Mutating a minibinder against a BrnT family toxin

Target, a bacterial BrnT family toxin: MRYDFEWDPVKAKQNLRKHTISFQRAATIFRDPYMVSIFDEEHDETEERWVTIGIDEHHILLVVSHTFRQYSETTCTIRIISARKATTRERKQYEEGNS

Starting binder, 68 residues: RSWGMPPLSGISDRYLPQLLAMVRYKLEQFGNKKAVRELIDALRENFDSFSDEQKKMATDFIERYENQ

Computed backbone of the complex, before any changes:
């Protein structure tokens, strides 16, 4: 199974300006074996969105909004929509979910 | 916000295959057998409420992964 990352360059630039997190950096949380993913209930039925919390390559906990879609039997794509640092409350939830 | 596996009650035909793919990702990348077992238990618990398409997806997943 191949796992590809993609994103809108305009959104990537906006996110870097707003949150100081590049989408290249955000993608690294998907290497965290303890990452936790849930549906993002804020979006309607036309586009399924996920929110994933996980540790990035710099050991900082991030919250990343994304899609997760299988194109074929051998290819899945993760489209990153936004990324930010986790709050203290979210860090507690991440730690409790993995204990 | 509650972090964990989403409830399967009333899950749409669009969301179920992506949930299956996400759990498959966690198994393939990290050997996360717990995520697979939790999903299989939830699929079994909700099987009778699934559409025919959802039943096929659930059956195929269970048959492929239940020995994890």
């Amino acid at each position: 199974m191949r796992y590809d990352f993609e994103w809108d360059p305009v959104k990537a630039k906006q996110n870097l300006r707003k949150h100081t997190i590049s989408f290249q950096r955000a993608a690294t949380i998907f290497r965290d074996p303890y990452m936790v993913s849930i549906f993002d209930e804020e979006h309607d039925e036309t586009e399924e969105r996920w929110v994933t919390i996980g540790i990035d390559e710099h050991h900082i906990l991030l919250v990343v909004s994304h899609t997760f879609r299988q194109y074929s039997e051998t290819t899945c794509t993760i489209r990153i929509i936004s990324a930010r640092k986790a709050t203290t409350r979210e860090r507690k939830q991440y730690e409790e979910g993995n204990s | 916000r509650s972090w964990g596996m989403p409830p399967l009650s009333g899950i749409s035909d669009r969301y179920l295959p992506q949930l299956l793919a996400m759990v498959r990702y966690k198994l393939e990348q990290f050997g996360n057998k717990k995520a697979v077992r939790e999903l299989i238990d939830a699929l079994r618990e909700n099987f009778d409420s699934f559409s025919d398409e959802q039943k096929k997806m659930a059956t195929d997943f269970i048959e492929r992964y239940e020995n994890q």

The site centers on target strands that display the aromatic residues Y3, F39, W50 and F68. To one side lies the target's stretch from F30 to M35, and to the other an acidic loop running from D40 to E48. The starting binder meets this surface with its N-terminal loop and first helix.

All structures and effects on binding here are computed, not measured. Each variant is compared with the reference, the best design up to that point.

Variant 1. In the binder's loop, W3 lies against target V36, I38 and V51 through I53 and hydrogen-bonds to Q93, while P6 rests on target F39. What happens to predicted affinity when W3Y and P6L are introduced?

Result: It holds steady, and neither mutation is kept. The tyrosine touches only target I38, while the leucine reaches F39 and W50. The tryptophan's broad contacts may matter less than their extent suggests.

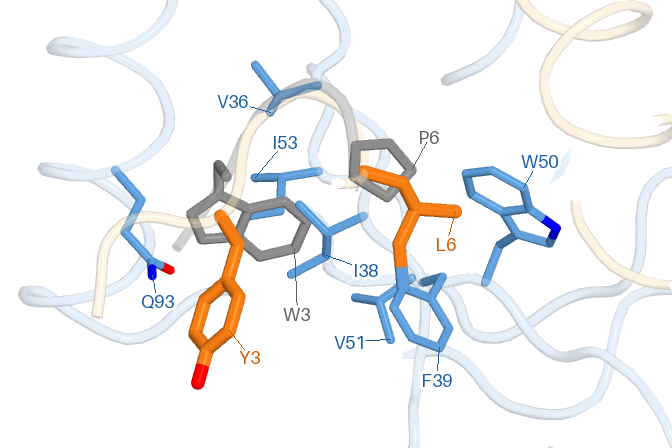
W3Y and P6L, with old side chains gray, new ones orange, and target residues including I38, F39, W50 and Q93 blue. In every panel, a dashed line is a polar contact in that particular model; only those that persist from model to model count as bonds in the text.

Variant 2. Binder P6, on target F39, now changes alone. Is the P6L variant expected to bind worse?

Result: No, about equally, so the reference stands. The leucine finds no stable partner and binder Q29 leaves target Y3, suggesting that neither original contact is essential.

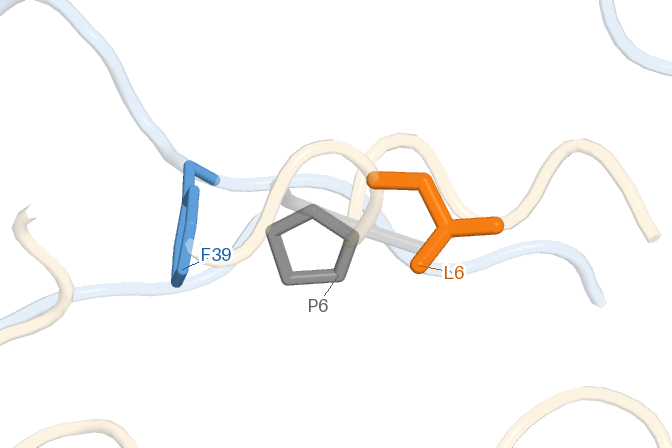
P6L beside target F39.

Variant 3. Binder F30, in the first helix, covers target R31, D32 and P33. Does modelled binding get worse or better with F30K?

Result: Worse, most likely, and the phenylalanine stays. The variant cannot be placed reliably on the target, so its contacts are unknown. A flexible, charged chain is presumably a poor substitute for a flat ring against proline.

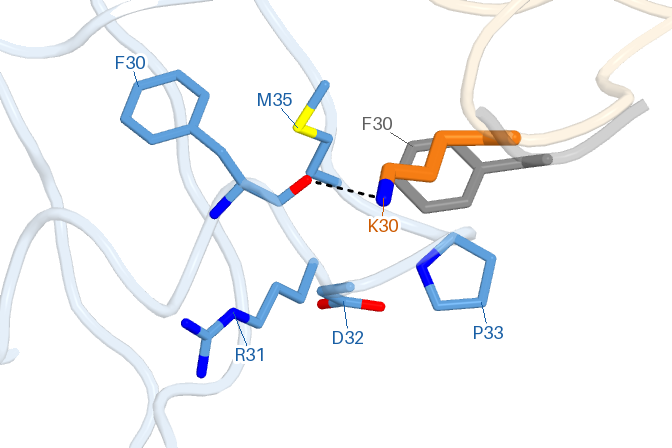
Binder F30K with target F30, R31, D32, P33 and M35.

Variant 4. Binder E28, on the same helix, hydrogen-bonds to target Y3. Does E28W strengthen or weaken the predicted complex?

Result: It does neither and is set aside. The tryptophan lies against target M1 and E73, and binder R64 gains a salt bridge to E73. These gains may offset the lost hydrogen bond.

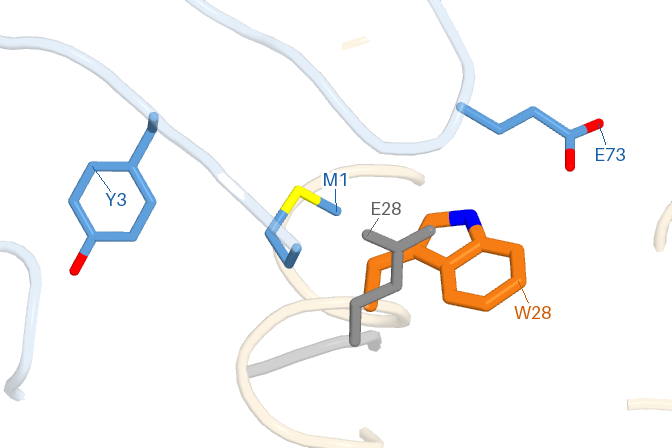
E28W with target M1, Y3 and E73.

Variant 5. In the binder's helix, Y15 touches target F39 and E48, and Q18 touches target E48, W50 and F68. Were the binder to carry Y15F and Q18L, how would it be expected to fare?

Result: Likely worse than the reference, which is retained. No dependable bound arrangement emerges. Both mutations remove polar groups near the acidic loop, a plausible cost, but neither can be blamed individually.

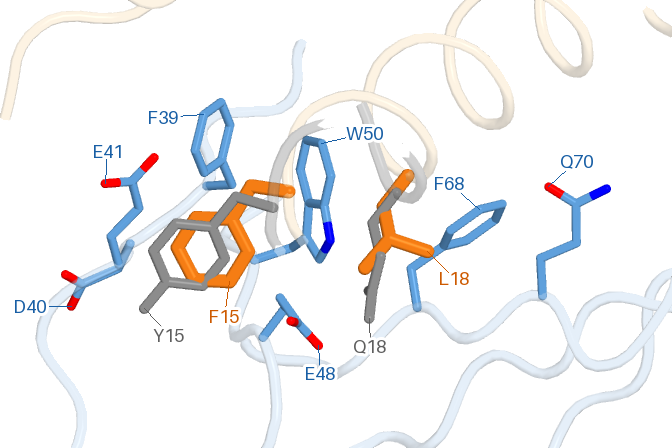
Y15F and Q18L with target residues including F39, E48, W50 and F68.

Variant 6. Binder G4, in the loop, only grazes target V36, S37 and I38. Does G4K affect how the binder binds?

Result: It seems to: predicted binding improves, and G4K enters the reference. The lysine merely brushes target I38, so the contacts do not explain the gain.

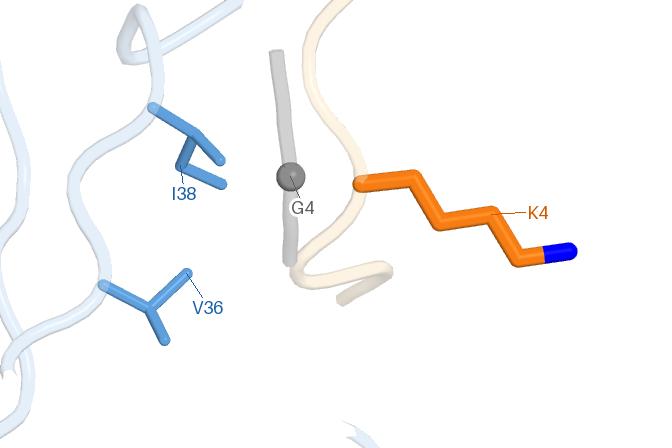
G4K near target V36 and I38.

Variant 7. Binder loop residue I11 touches target F39. On the binder's helix, Y25 nestles among target Y3, M35 and F68 and hydrogen-bonds to the backbone of target F30. What happens to computed affinity with I11V and Y25A?

Result: It falls, and both are discarded. The model gives no trustworthy placement. Losing the tyrosine's ring and hydroxyl seems a likelier cause than trimming the isoleucine, although neither change is tested alone.

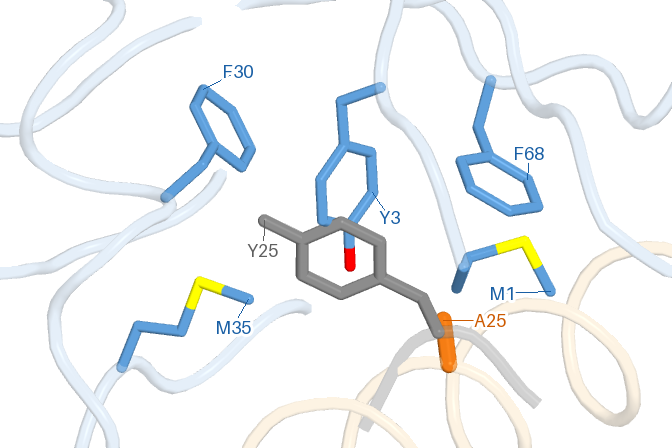
Y25A with target M1, Y3, F30, M35 and F68.

Variant 8. At the tip of the binder's loop, R1 contacts target I38 and V51 and forms a salt bridge with D40. Binder K26, in the helix, leans on target M35. Is the variant with R1Q and K26R predicted to bind worse?

Result: No, better, and both are carried forward. R26 keeps target M35 and adds a hydrogen bond to S37, while Q1 just skims target Y34. Binder R14 gains a salt bridge to target E48, binder Y15 bonds to the target's D40 backbone, and binder W3 leaves target I38, V51 and T52. Arginine's longer reach may help, but the credit belongs to the pair.

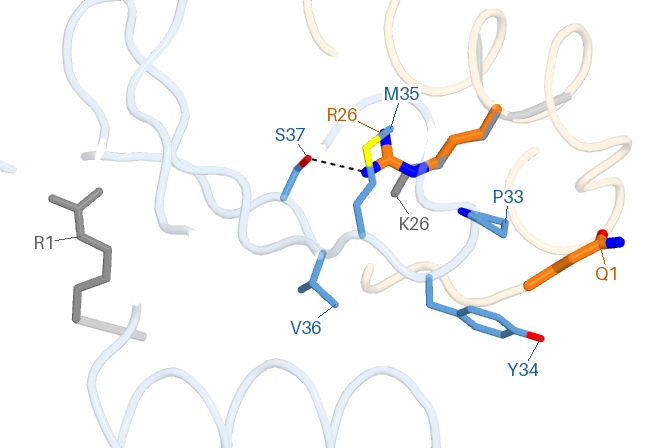
R1Q and K26R, with the old binder laid onto the new pose, near target P33 through S37.

Variant 9. Binder F30 still sits over target R31, D32 and P33. Does predicted binding get worse or better with F30E?

Result: Far worse, most likely, and the mutation is dropped. No convincing pose is found. Glutamate removes the ring and could also be repelled by target D32, though the earlier loss with lysine suggests that repulsion is not the whole cause.

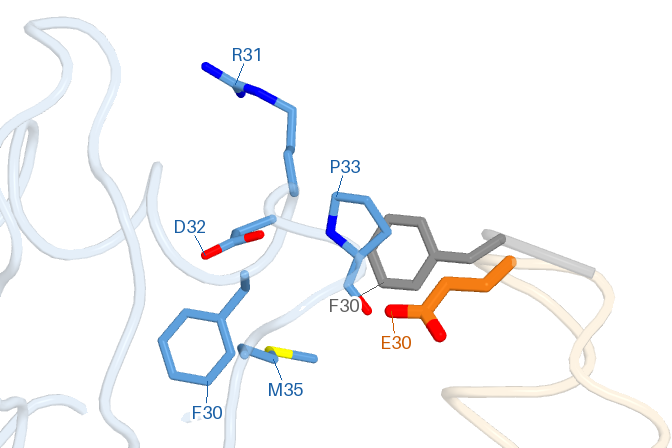
Binder F30E with target residues including R31, D32 and P33.

Variant 10. Binder Y15 now contacts target F39, E48 and W50 and hydrogen-bonds to the backbones of D40 and R49. Does Y15R strengthen or weaken the modelled complex?

Result: It does neither, and the reference is unchanged. Arginine preserves both backbone bonds and adds a salt bridge to target D44, but loses W50. Binder Q18 swaps its backbone partner from target F68 to E48. The gains and losses may cancel.

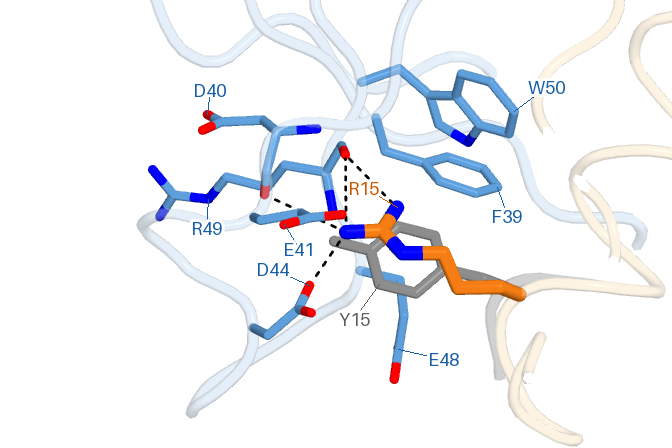
Y15R with target residues including F39, D40, D44, R49 and W50.

Variant 11. Binder R26 lies along target M35 and hydrogen-bonds to S37. Were the binder to carry R26H, how would it fare in the prediction?

Result: Likely far worse than the reference, so arginine remains. Histidine still touches target M35 but makes no bond to S37, probably because it is too short. Binder Y15 also loses its bond to the target's R49 backbone, and a new contact between binder W3 and target W50 apparently cannot compensate.

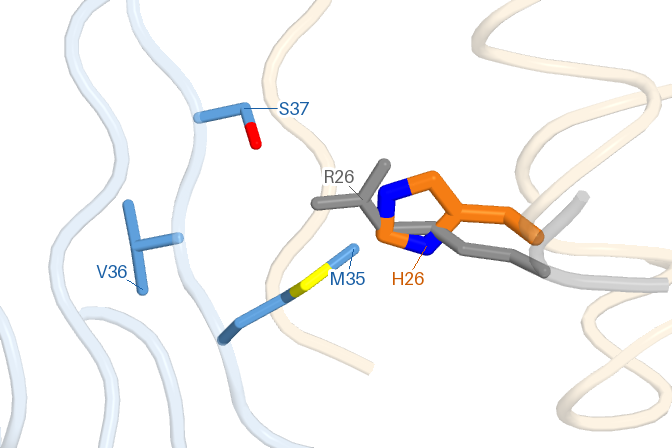
R26H with target M35, V36 and S37.

Variant 12. Binder Q1 has only glancing contact with target Y34. Does Q1D affect predicted binding?

Result: It doesn't appear to, and glutamine stays. The aspartate hardly reaches target G97. Binder S2 and Q18 gain hydrogen bonds to the backbones of target P33 and E48, respectively, without evident benefit. This terminal side chain is probably too loosely engaged for the swap to matter.

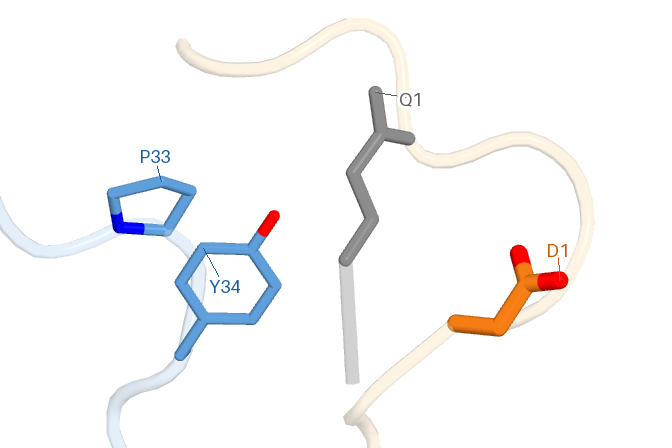
Q1D near target P33 and Y34.

Variant 13. Binder Q18, in the helix, contacts target W50, F68 and R69, with hydrogen bonds to W50 and the F68 backbone. What happens to modelled affinity when Q18S is introduced?

Result: It rises, and Q18S joins the reference. Serine makes both hydrogen bonds and fits against target E48 and W50. Binder R14 trades its salt bridge with target E48 for contact with E47. A shorter side chain may supply the same bonds with less crowding and less flexibility to give up.

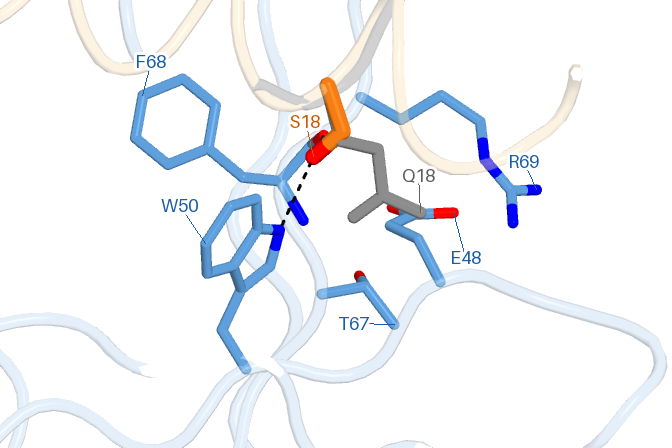
Q18S with target E48, W50, T67, F68 and R69.

Variant 14. Binder P6, in the loop, now rests against target F39 and W50. Is the P6W variant expected to bind worse?

Result: Yes, worse, and proline is retained. The tryptophan makes no lasting contact, and binder I11 comes away from target F39. Since leucine lost contact here at no apparent cost, the trouble may be tryptophan's bulk disturbing the loop.

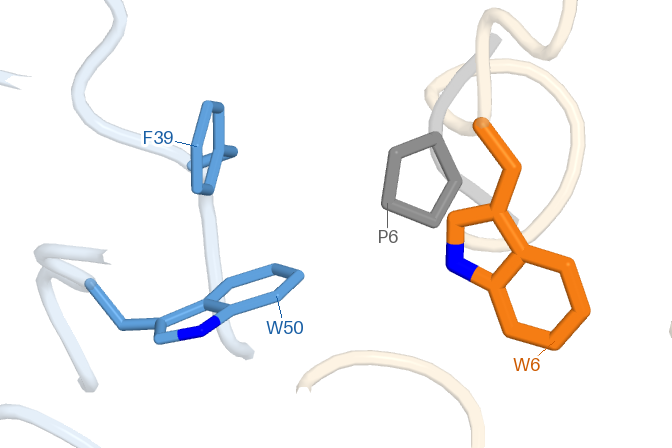
P6W with target F39 and W50.

Variant 15. The ring of binder F30 continues to cover target R31, D32 and P33. Does computed binding get worse or better with F30R?

Result: Much worse, most likely, so the reference holds. Arginine keeps only target P33, and binder I11 loses target F39. With either charge disfavored, this patch appears to prefer a broad, nonpolar face.

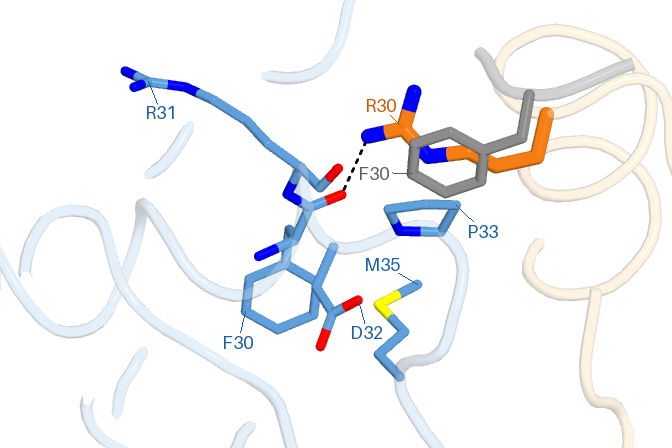
Binder F30R with target residues including R31, D32 and P33.

Variant 16. With serine at position 18, binder Y15 touches target F39, E48, R49 and W50 and bonds to the D40 and R49 backbones. Does Y15R strengthen or weaken this predicted complex?

Result: It strengthens it and is adopted. Arginine lies against target F39 and D44, keeps the D40 backbone bond, and forms salt bridges with E41 and D44. These seem to outweigh the losses, which include the packing of binder I11 on target F39 and of binder S18 on target W50. Only Q18S separates this variant from variant 10, so the smaller neighbor may let arginine engage the acidic loop more fully.

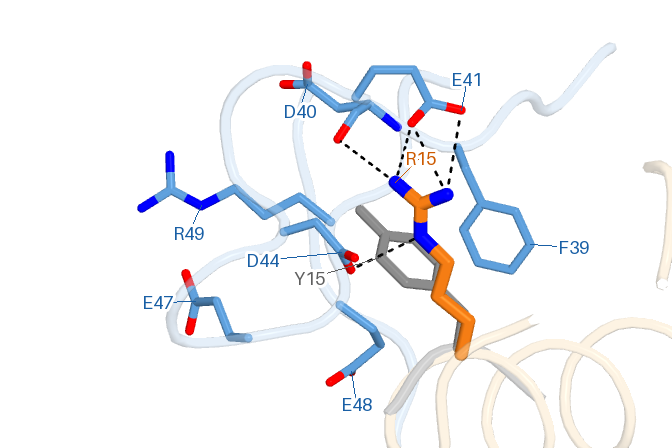
Y15R with target residues including F39, D40, E41 and D44.

Variant 17. Binder R24, in the helix, hydrogen-bonds to target Q70. Were the binder to carry R24K, how would it be predicted to fare?

Result: Likely on par with the reference, which keeps its arginine. Lysine also bonds to target Q70, suggesting that either long donor serves.

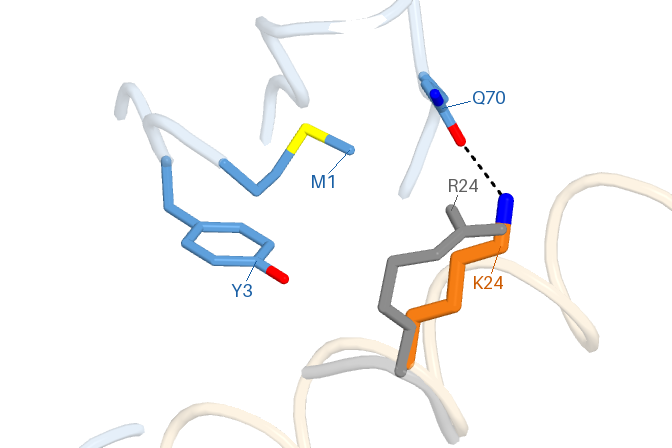
R24K with target M1, Y3 and Q70.

The best design overall is variant 16, which carries R1Q, G4K, Y15R, Q18S and K26R. It is predicted to bind far better than the starting binder, and its interface is modelled with confidence.

Final binder: QSWKMPPLSGISDRRLPSLLAMVRYRLEQFGNKKAVRELIDALRENFDSFSDEQKKMATDFIERYENQ

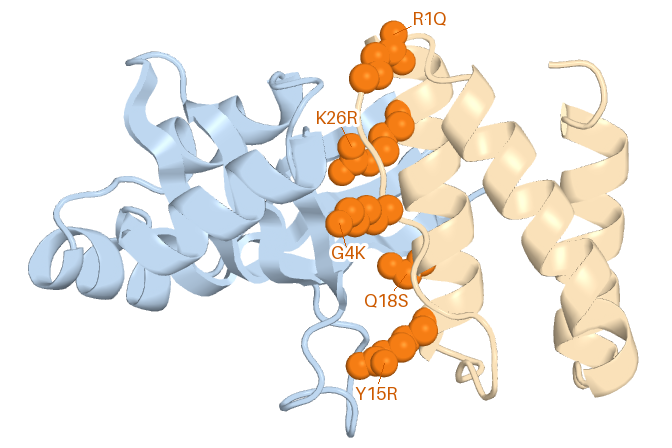
The final complex, with the target pale blue, the binder pale orange, and side chains that differ from the start as orange spheres.

Against this target, the predictions favor an interface carried mainly by the binder's first helix. Its nonpolar core sets L19, A21 and M22 against target W50 and F68, although those binder positions are untested. Further along the helix, two aromatic residues appear worth preserving: binder F30 over target R31 to P33 and, on less direct evidence, binder Y25 among target Y3, F30, M35 and F68.

Around that core, the predictions favor polar side chains of suitable length. Binder position 18 suits a small serine that bonds to target W50 and the F68 backbone. With that serine present, position 15 suits an arginine that pairs with target E41 and D44. Position 26 suits an arginine spanning target M35 and S37, while position 24 accepts arginine or lysine opposite target Q70. The binder's loop tolerates several changes, and lysine is favored at position 4 for no clear structural reason.

The predictions argue against a charged residue at binder position 30, histidine at 26 and tryptophan at 6. They also disfavor stripping the polar groups from 15 and 18 together, or shrinking 11 and 25 together.